The target is an FBD domain-containing protein from Camellia sinensis.

Target sequence: MPYESCFEDEIIPKLMSKWKALEILVLGSSLEMEEILAETAIHCKNLVAFAVISGYIEERHASAIVNLLPNIKRLSLRHAHMARENLVMILKGCKELEYLDVSFCEGFDEGDGEILKLASHISSFKDKGSSLDNYYCEDDCSSFRYDGFFDGYWSE

Starting minibinder sequence: VEVVKVKEIKVEEVVIERDGRRYEIMVHYYTKDGSRNFIFVKPASEEELEEMFKDAVEVIREFRSA

Predicted complex (target, then binder):
């Protein structure tokens, strides 16, 4: 059955190829992020906002964001396990950010001086609750309520 | 709330949310290694919602019929 598995693996990339007007993309986790972003970069040229609900943001994921979404305006990586170096990479590579939420992450401290300097041009930067040592989450991470992330896309 | 469920090996369901002032499509699926994940997208209008949902259903149905 290995050849049938290959066909099944193509459905998500094909969705991206159809959704050419897509402006907001949210992934539940970083699983298969590189493949999804590669198709998104090719087909979804109007993308404004990208989010990952939770999970591990490793070097390969940060690199994919920078290389495939260098002009992204809004990014949310709440509740992530993300080494400080990977956040620094994103801040240096995604220079068009207007909104960045890295709240409740593990891998860097809230109020980190270098990170704050790199993010100083971002009008909405959020690092609340992020800590180098411990994952501590008081929020319901299944919620898609991101202050500012969805601005202009709710029918309110 | 309108829920249209399409179950396939890789995709469990596609959910439309149009109650009140929200328009969204969520696709629940299994990754290559069998882990569960989802994609959530937000169309800018009801017209885009209908087009994007129709596209998703067509892709899933083509995959199922292959």
């Amino acid at each position: 059955m290995p050849y049938e598995s290959c066909f099944e693996d193509e459905i998500i990339p094909k969705l991206m190829s159809k959704w050419k007007a897509l402006e907001i993309l949210v992934l539940g986790s970083s699983l298969e992020m590189e493949e999804i972003l590669a198709e998104t970069a090719i087909h979804c040229k109007n993308l404004v906002a990208f989010a990952v609900i939770s999970g591990y943001i490793e070097e390969r994921h940060a690199s994919a964001i920078v290389n495939l979404l260098p002009n992204i305006k809004r990014l949310s990586l709440r509740h992530a396990h993300m080494a400080r170096e990977n956040l620094v990479m994103i801040l240096k590579g995604c220079k068009e950010l207007e909104y960045l939420d890295v709240s409740f992450c593990e891998g860097f401290d809230e109020g980190d001086g270098e990170i704050l300097k790199l993010a100083s041009h971002i009008s909405s930067f959020k690092d609340k609750g992020s800590s180098l040592d411990n994952y501590y989450c008081e929020d319901d991470c299944s919620s898609f309520r991101y202050d500012g992330f969805f601005d202009g896309y709710w029918s309110e | 709330v309108e829920v249209v469920k399409v179950k396939e090996i890789k995709v469990e369901e596609v959910v439309i949310e149009r109650d009140g002032r929200r328009y969204e499509i969520m696709v629940h699926y299994y990754t290559k290694d069998g882990s569960r994940n989802f994609i959530f997208v937000k169309p800018a209008s009801e017209e885009e919602l209908e087009e994007m949902f129709k596209d998703a259903v067509e892709v899933i149905r083509e995959f199922r019929s292959a």

All structures and changes in binding described here were predicted by computer, not measured in an experiment.

The first design combined Arg22Pro, Phe38Val, Ala56Ser and Phe63Ile, and its predicted affinity was far lower than that of the starting binder. The original residues had lain against the target's Trp154, Gly28, Trp19, and Phe7 and Ile11, respectively. The variant could not be placed reliably on the target. Proline may have disrupted the binder's second strand, but no single mutation could be blamed.

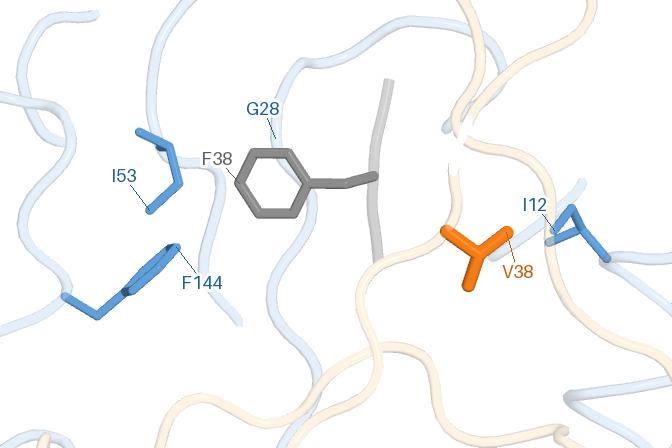
Phe38Val, overlaid on the earlier pose near target Gly28 and Ile53, with the old side chain gray, the new one orange and target residues blue. Only one of the repeated predictions is pictured each time, with dashes for its possible hydrogen bonds; some don't hold up in repeat predictions, and the text doesn't count them.

Arg21Phe, Arg22Tyr, Met52Val and Phe63Asn together also lowered predicted affinity sharply. In the binder's helix, Met52 had rested on target Trp19, and Phe63 on target Phe7 and Ile11. A shorter valine and a polar asparagine might have covered these hydrophobic residues poorly, although the uncertain binding position left this unconfirmed.

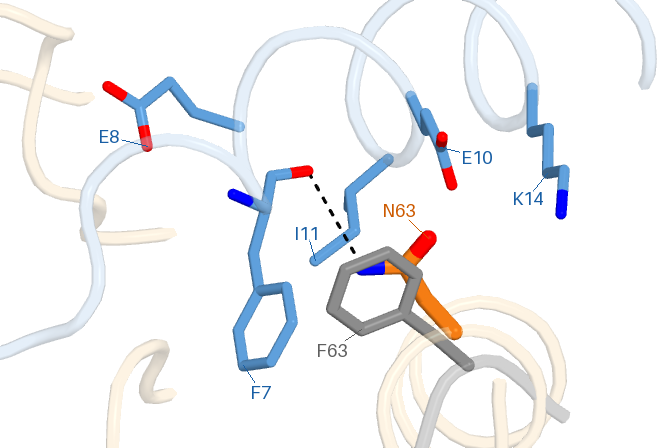
Phe63Asn beside target Phe7, Ile11 and Lys14.

With Ala44Leu alone, predicted affinity was much lower. The small alanine, in a binder loop, had sat against target Tyr153. No dependable complex emerged with leucine, suggesting that this site did not welcome a branched hydrophobic side chain.

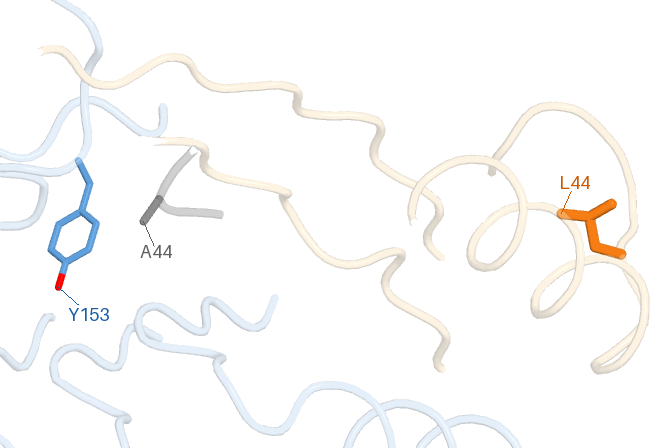
Ala44Leu, overlaid on the earlier pose next to target Tyr153.

Ile9Leu left predicted affinity essentially unchanged. Isoleucine, in the binder's first strand, had made no consistent contact, whereas leucine reached target Ile11. The added contact brought no evident benefit, and the mutation was not kept.

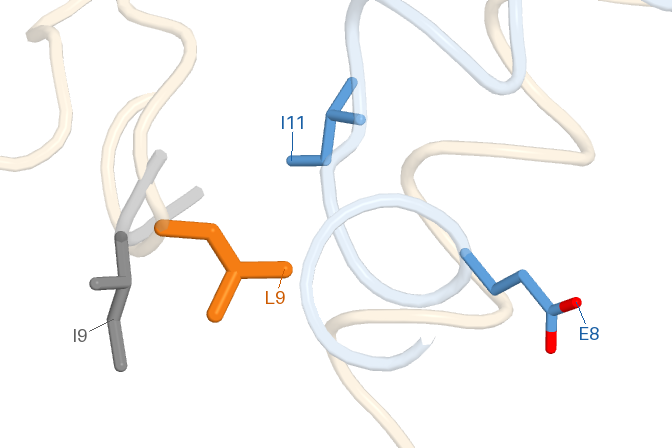
Ile9Leu near target Glu8 and Ile11.

The next design carried Arg22Tyr, Lys42Arg, Glu48Asp and Asp55Trp, and predicted affinity fell steeply. Binder Lys42, in the third strand, had lain against target Ile24, Tyr153 and Trp154, while binder Asp55 had touched target Lys18. The larger replacements may have crowded these sites, but without a credible complex the cause remained open.

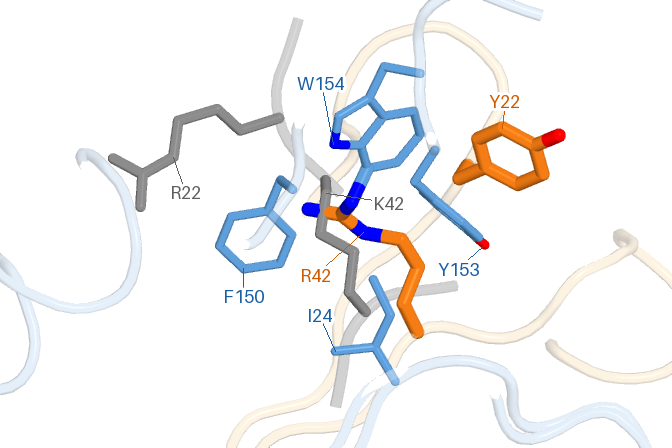
Lys42Arg and Arg22Tyr with target Ile24, Phe150, Tyr153 and Trp154.

Tyr29Glu gave a lower predicted affinity. The tyrosine, on the binder's second strand, had covered target Ile12. Glutamate's position could not be established, but exchanging an aromatic ring for a charge probably suited that hydrophobic neighbor poorly.

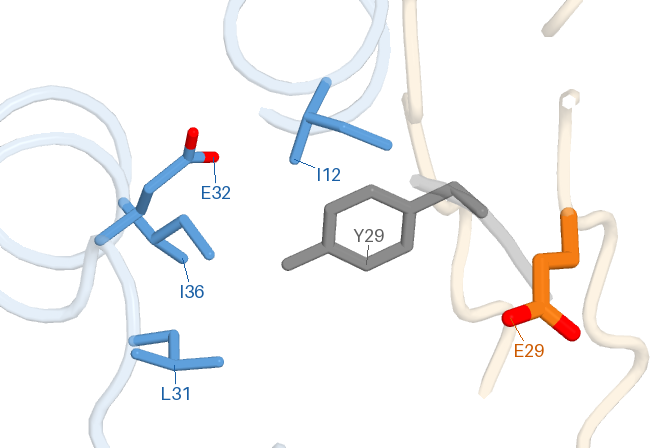
Tyr29Glu, overlaid on the earlier pose near target Ile12, Glu32 and Ile36.

For Lys32Trp, predicted affinity was far lower. This binder loop lysine had touched target Asp9, formed a salt bridge with target Glu35 and hydrogen-bonded through its backbone to target Glu32. The variant had no well-defined binding position, plausibly because a bulky, neutral ring had replaced a positive charge among acidic residues.

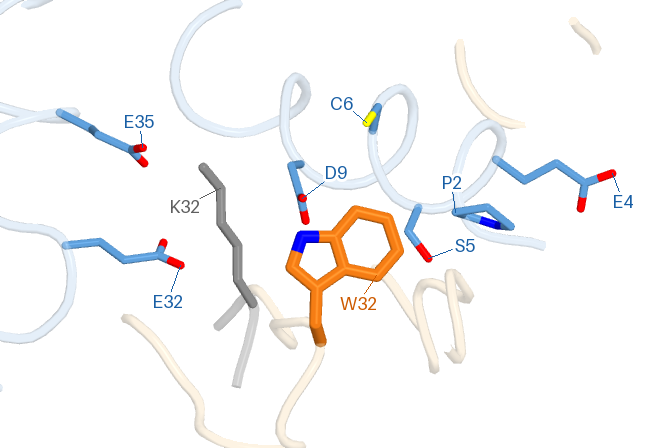
Lys32Trp, overlaid on the earlier pose among target Asp9, Glu32 and Glu35.

Ala44Lys raised predicted affinity and became the best design so far. Lysine preserved alanine's contact with target Tyr153 and also reached target Glu23, forming a salt bridge. Elsewhere, binder Asn37 settled against target Gly28. Since leucine had fared badly at position 44, the gain probably came from a flexible chain ending in a complementary charge, rather than from size alone.

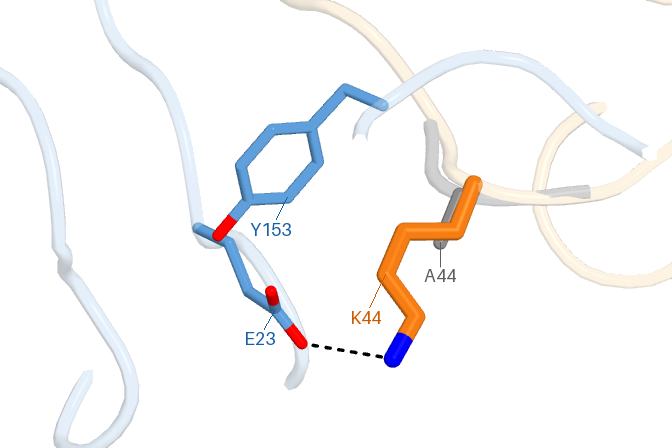
Ala44Lys with target Glu23 and Tyr153.

Adding Arg22Asn, Tyr30Lys, Met52Phe and Phe63Val made predicted affinity higher again, and all four were carried forward. Asn22 gave up arginine's contact with target Trp154 but removed a positive charge close to target Arg145. Phe52 retained the backbone hydrogen bond and packing with target Trp19 while extending to target Ala21 and Leu22. Val63 kept target Ile11 but lost Phe7, and neither residue at binder position 30 made steady contact. Reduced repulsion and broader hydrophobic packing were both plausible contributors, though neither was tested separately.

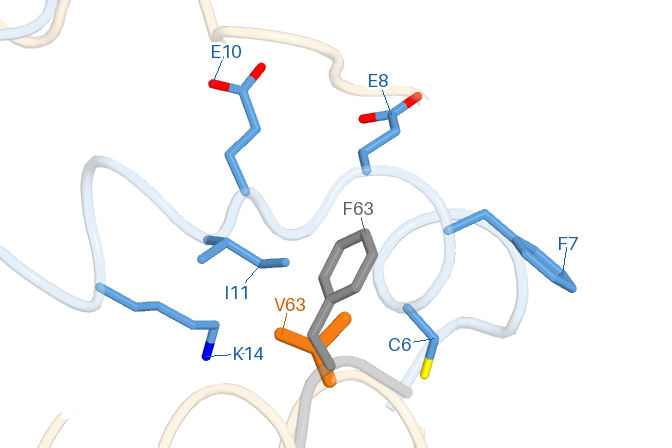
Phe63Val near target Phe7, Ile11 and Lys14.

Thr31Asp produced a much lower predicted affinity than the best design so far. The threonine, on the binder's second strand, had only grazed target Glu32. Placing a negative charge beside that glutamate may have caused repulsion, although the resulting complex was too uncertain to show it.

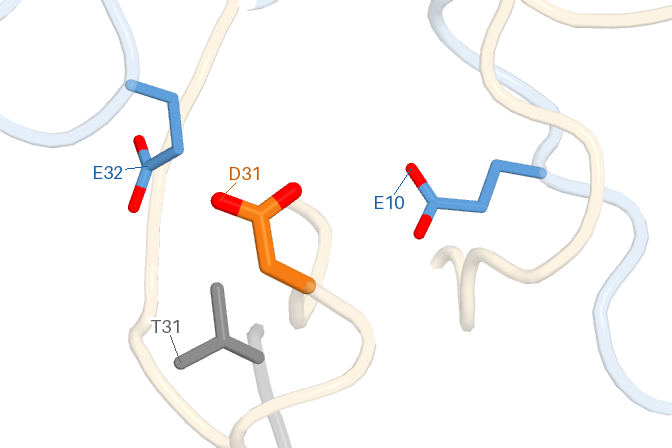
Thr31Asp, overlaid on the earlier pose with target Glu10 and Glu32.

When Ile9Met, Tyr29His, Val59Met and Ala66Phe were combined, predicted affinity dropped a long way. By this stage, binder Ile9 lay against target Ile12, Glu32, Glu35 and Ile36, and binder Tyr29 covered Ile12 and hydrogen-bonded to Glu32. Binder Val59 nestled among target Lys14, Leu15 and Lys18. Several packing sites thus changed at once, and no reliable arrangement was found to distinguish their effects.

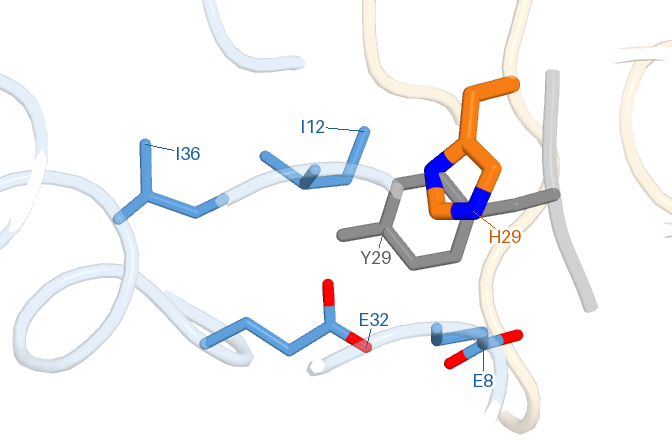
Tyr29His near target Ile12, Glu32 and Ile36.

Predicted affinity was far lower with Asp55Pro. Proline still touched target Lys18, as aspartate had, but the binder shifted, and its Ile9 lost target Ile12, Glu32 and Glu35. New contacts from binder Thr31 and Lys32 evidently did not compensate. Proline lacks the backbone hydrogen that a helix needs, so it may have distorted the binder's helix as well as removing a negative charge near the lysine.

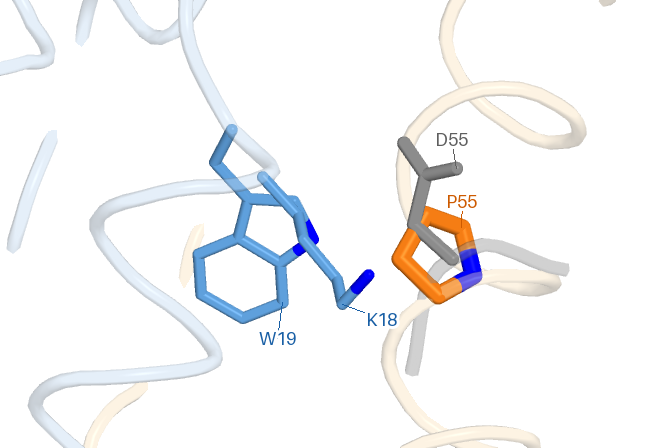
Asp55Pro beside target Lys18 and Trp19.

A design with Val6His, Asn37Thr, Phe38Gln and Lys44Tyr showed a large fall in predicted affinity. Binder Asn37 had hydrogen-bonded to target Gly28, Ser29 and Glu32, and binder Phe38 had paired with the Gly28 backbone while touching target Ile53. Tyrosine at position 44 could not preserve the salt bridge to target Glu23. Any of these changes might have mattered, and the binder's placement was unresolved.

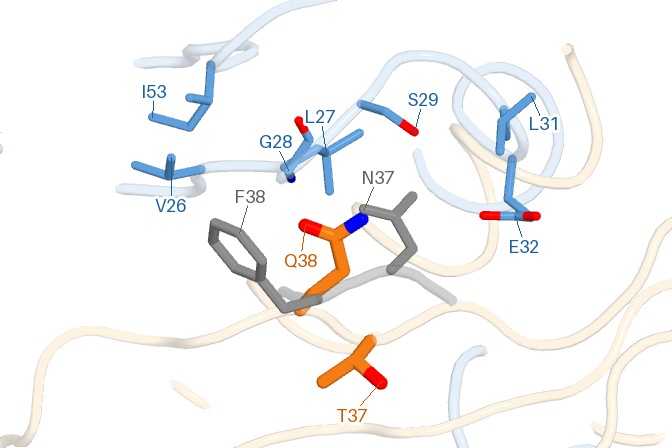
Asn37Thr and Phe38Gln, overlaid on the earlier pose near target Gly28, Ser29, Glu32 and Ile53.

Glu8Lys, Ile25Ser, Val41Ile and Ala66Val together led to lower predicted affinity. Binder Ser25 lost isoleucine's contact with target Trp19, although binder Val27 now reached that ring. Ile41 touched target Trp19 and Leu22 just as valine had, Lys8 merely brushed target Glu10, and Val66 made no steady contact. Weaker packing around the tryptophan was a possible explanation.

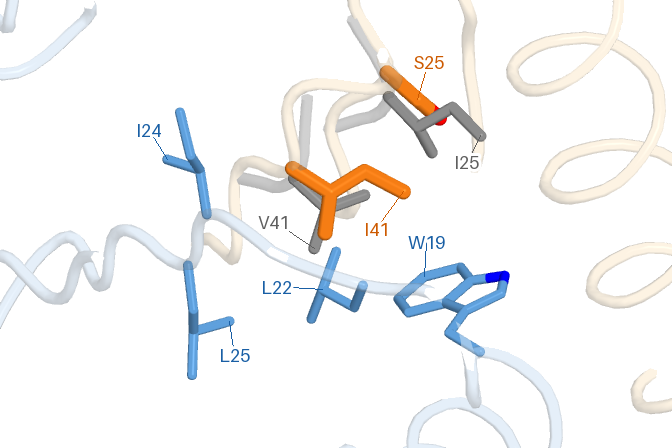
Val41Ile and Ile25Ser around target Trp19 and Leu22.

Lys42Ile also had a lower predicted affinity. Isoleucine kept the contacts with target Ile24 and Phe150 and added a backbone hydrogen bond to Ile24, but it no longer reached target Tyr153 or Trp154. The binder moved, gaining a salt bridge from its Asp19 to target Arg145 while its Ile9 lost contacts. The longer lysine seemed the better fit beside this aromatic cluster.

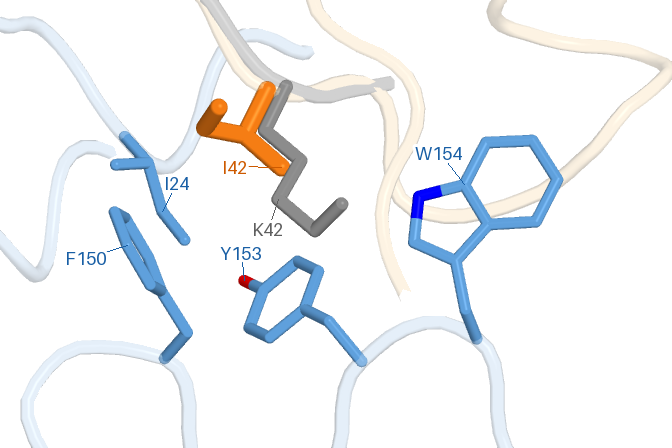
Lys42Ile with target Ile24, Phe150, Tyr153 and Trp154.

On its own, Glu8Lys made no appreciable difference to predicted affinity and was not retained. The binder's loop glutamate had been close to the like-charged target Glu10, and lysine now lay against that residue without a salt bridge. This suggested that the earlier decline in the design containing Glu8Lys owed more to the accompanying mutations.

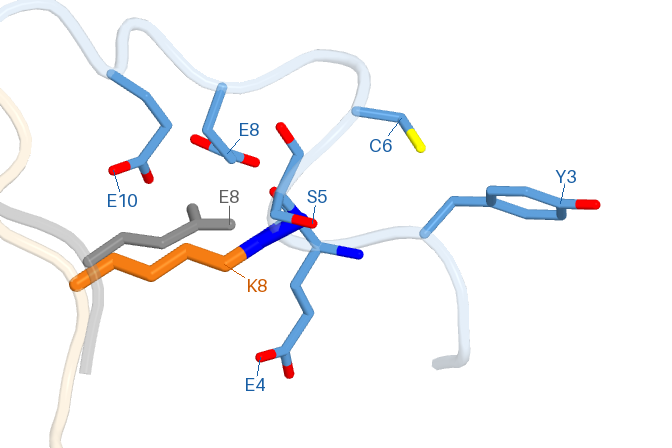
Glu8Lys near the target's Glu8 and Glu10.

With Ile39Met, predicted affinity was higher, and the mutation was kept. Isoleucine, in the binder's third strand, had touched target Ile12, Leu27 and Ile36. Methionine gave up Ile12, retained the others and reached target Met16 and Leu25, suggesting that a longer, unbranched chain fitted this hydrophobic pocket better. The binder also shifted, with its Ile9 and Val11 forming backbone hydrogen bonds to target Glu8 and Asp9, respectively.

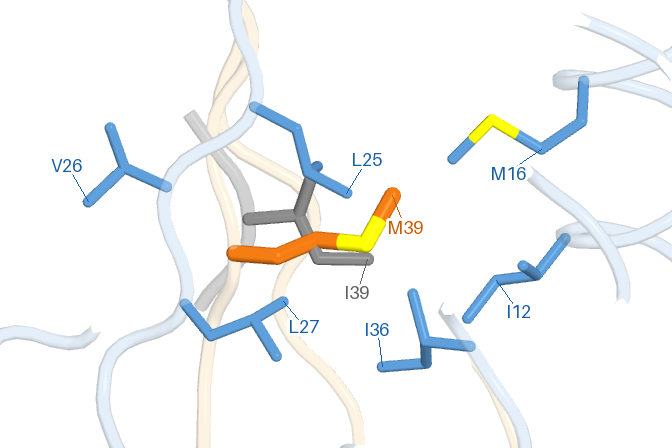
Ile39Met among target Ile12, Met16, Leu25, Leu27 and Ile36.

This was the best design overall, with a confidently modelled interface and a predicted affinity far higher than at the start. It carried Arg22Asn, Tyr30Lys, Ile39Met, Ala44Lys, Met52Phe and Phe63Val.

Final sequence: VEVVKVKEIKVEEVVIERDGRNYEIMVHYKTKDGSRNFMFVKPKSEEELEEFFKDAVEVIREVRSA

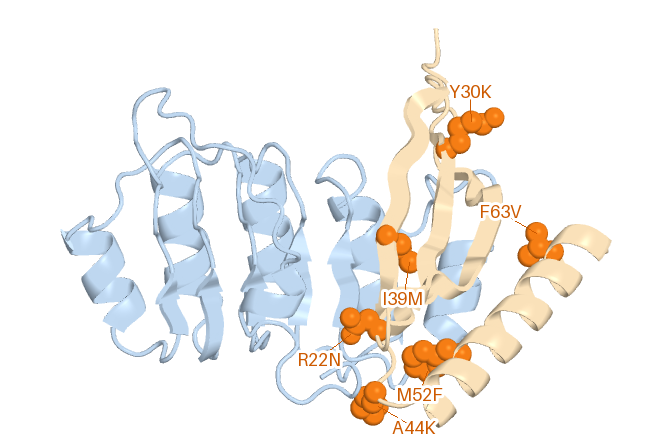
The final complex, with the target pale blue, the binder pale orange and side chains that differ from the start shown as orange spheres.

For this target, the predictions favored a binder strand running alongside the target's own, with binder Phe38, Phe40 and Lys42 making backbone hydrogen bonds to target Gly28, Val26 and Ile24. Hydrophobic side chains supported this pairing: a flexible methionine at binder position 39 reached toward target Met16 and Leu25, while binder Ile25, Val41 and Phe52 surrounded target Trp19. Binder Val59 and Val63 covered the target helix around Ile11, and an aromatic ring at position 29 was preferred to an acid.

Around the edges, the predictions favored complementary charge, most clearly binder Lys44 against target Glu23. In the best model, binder Asp19 and Glu24 also paired with target Arg145, and binder Glu62 with target Lys14. The changes to avoid were acids at binder positions 29 and 31 near target Glu32, leucine at 44, tryptophan in place of Lys32, isoleucine in place of Lys42, and proline in the helix at 55.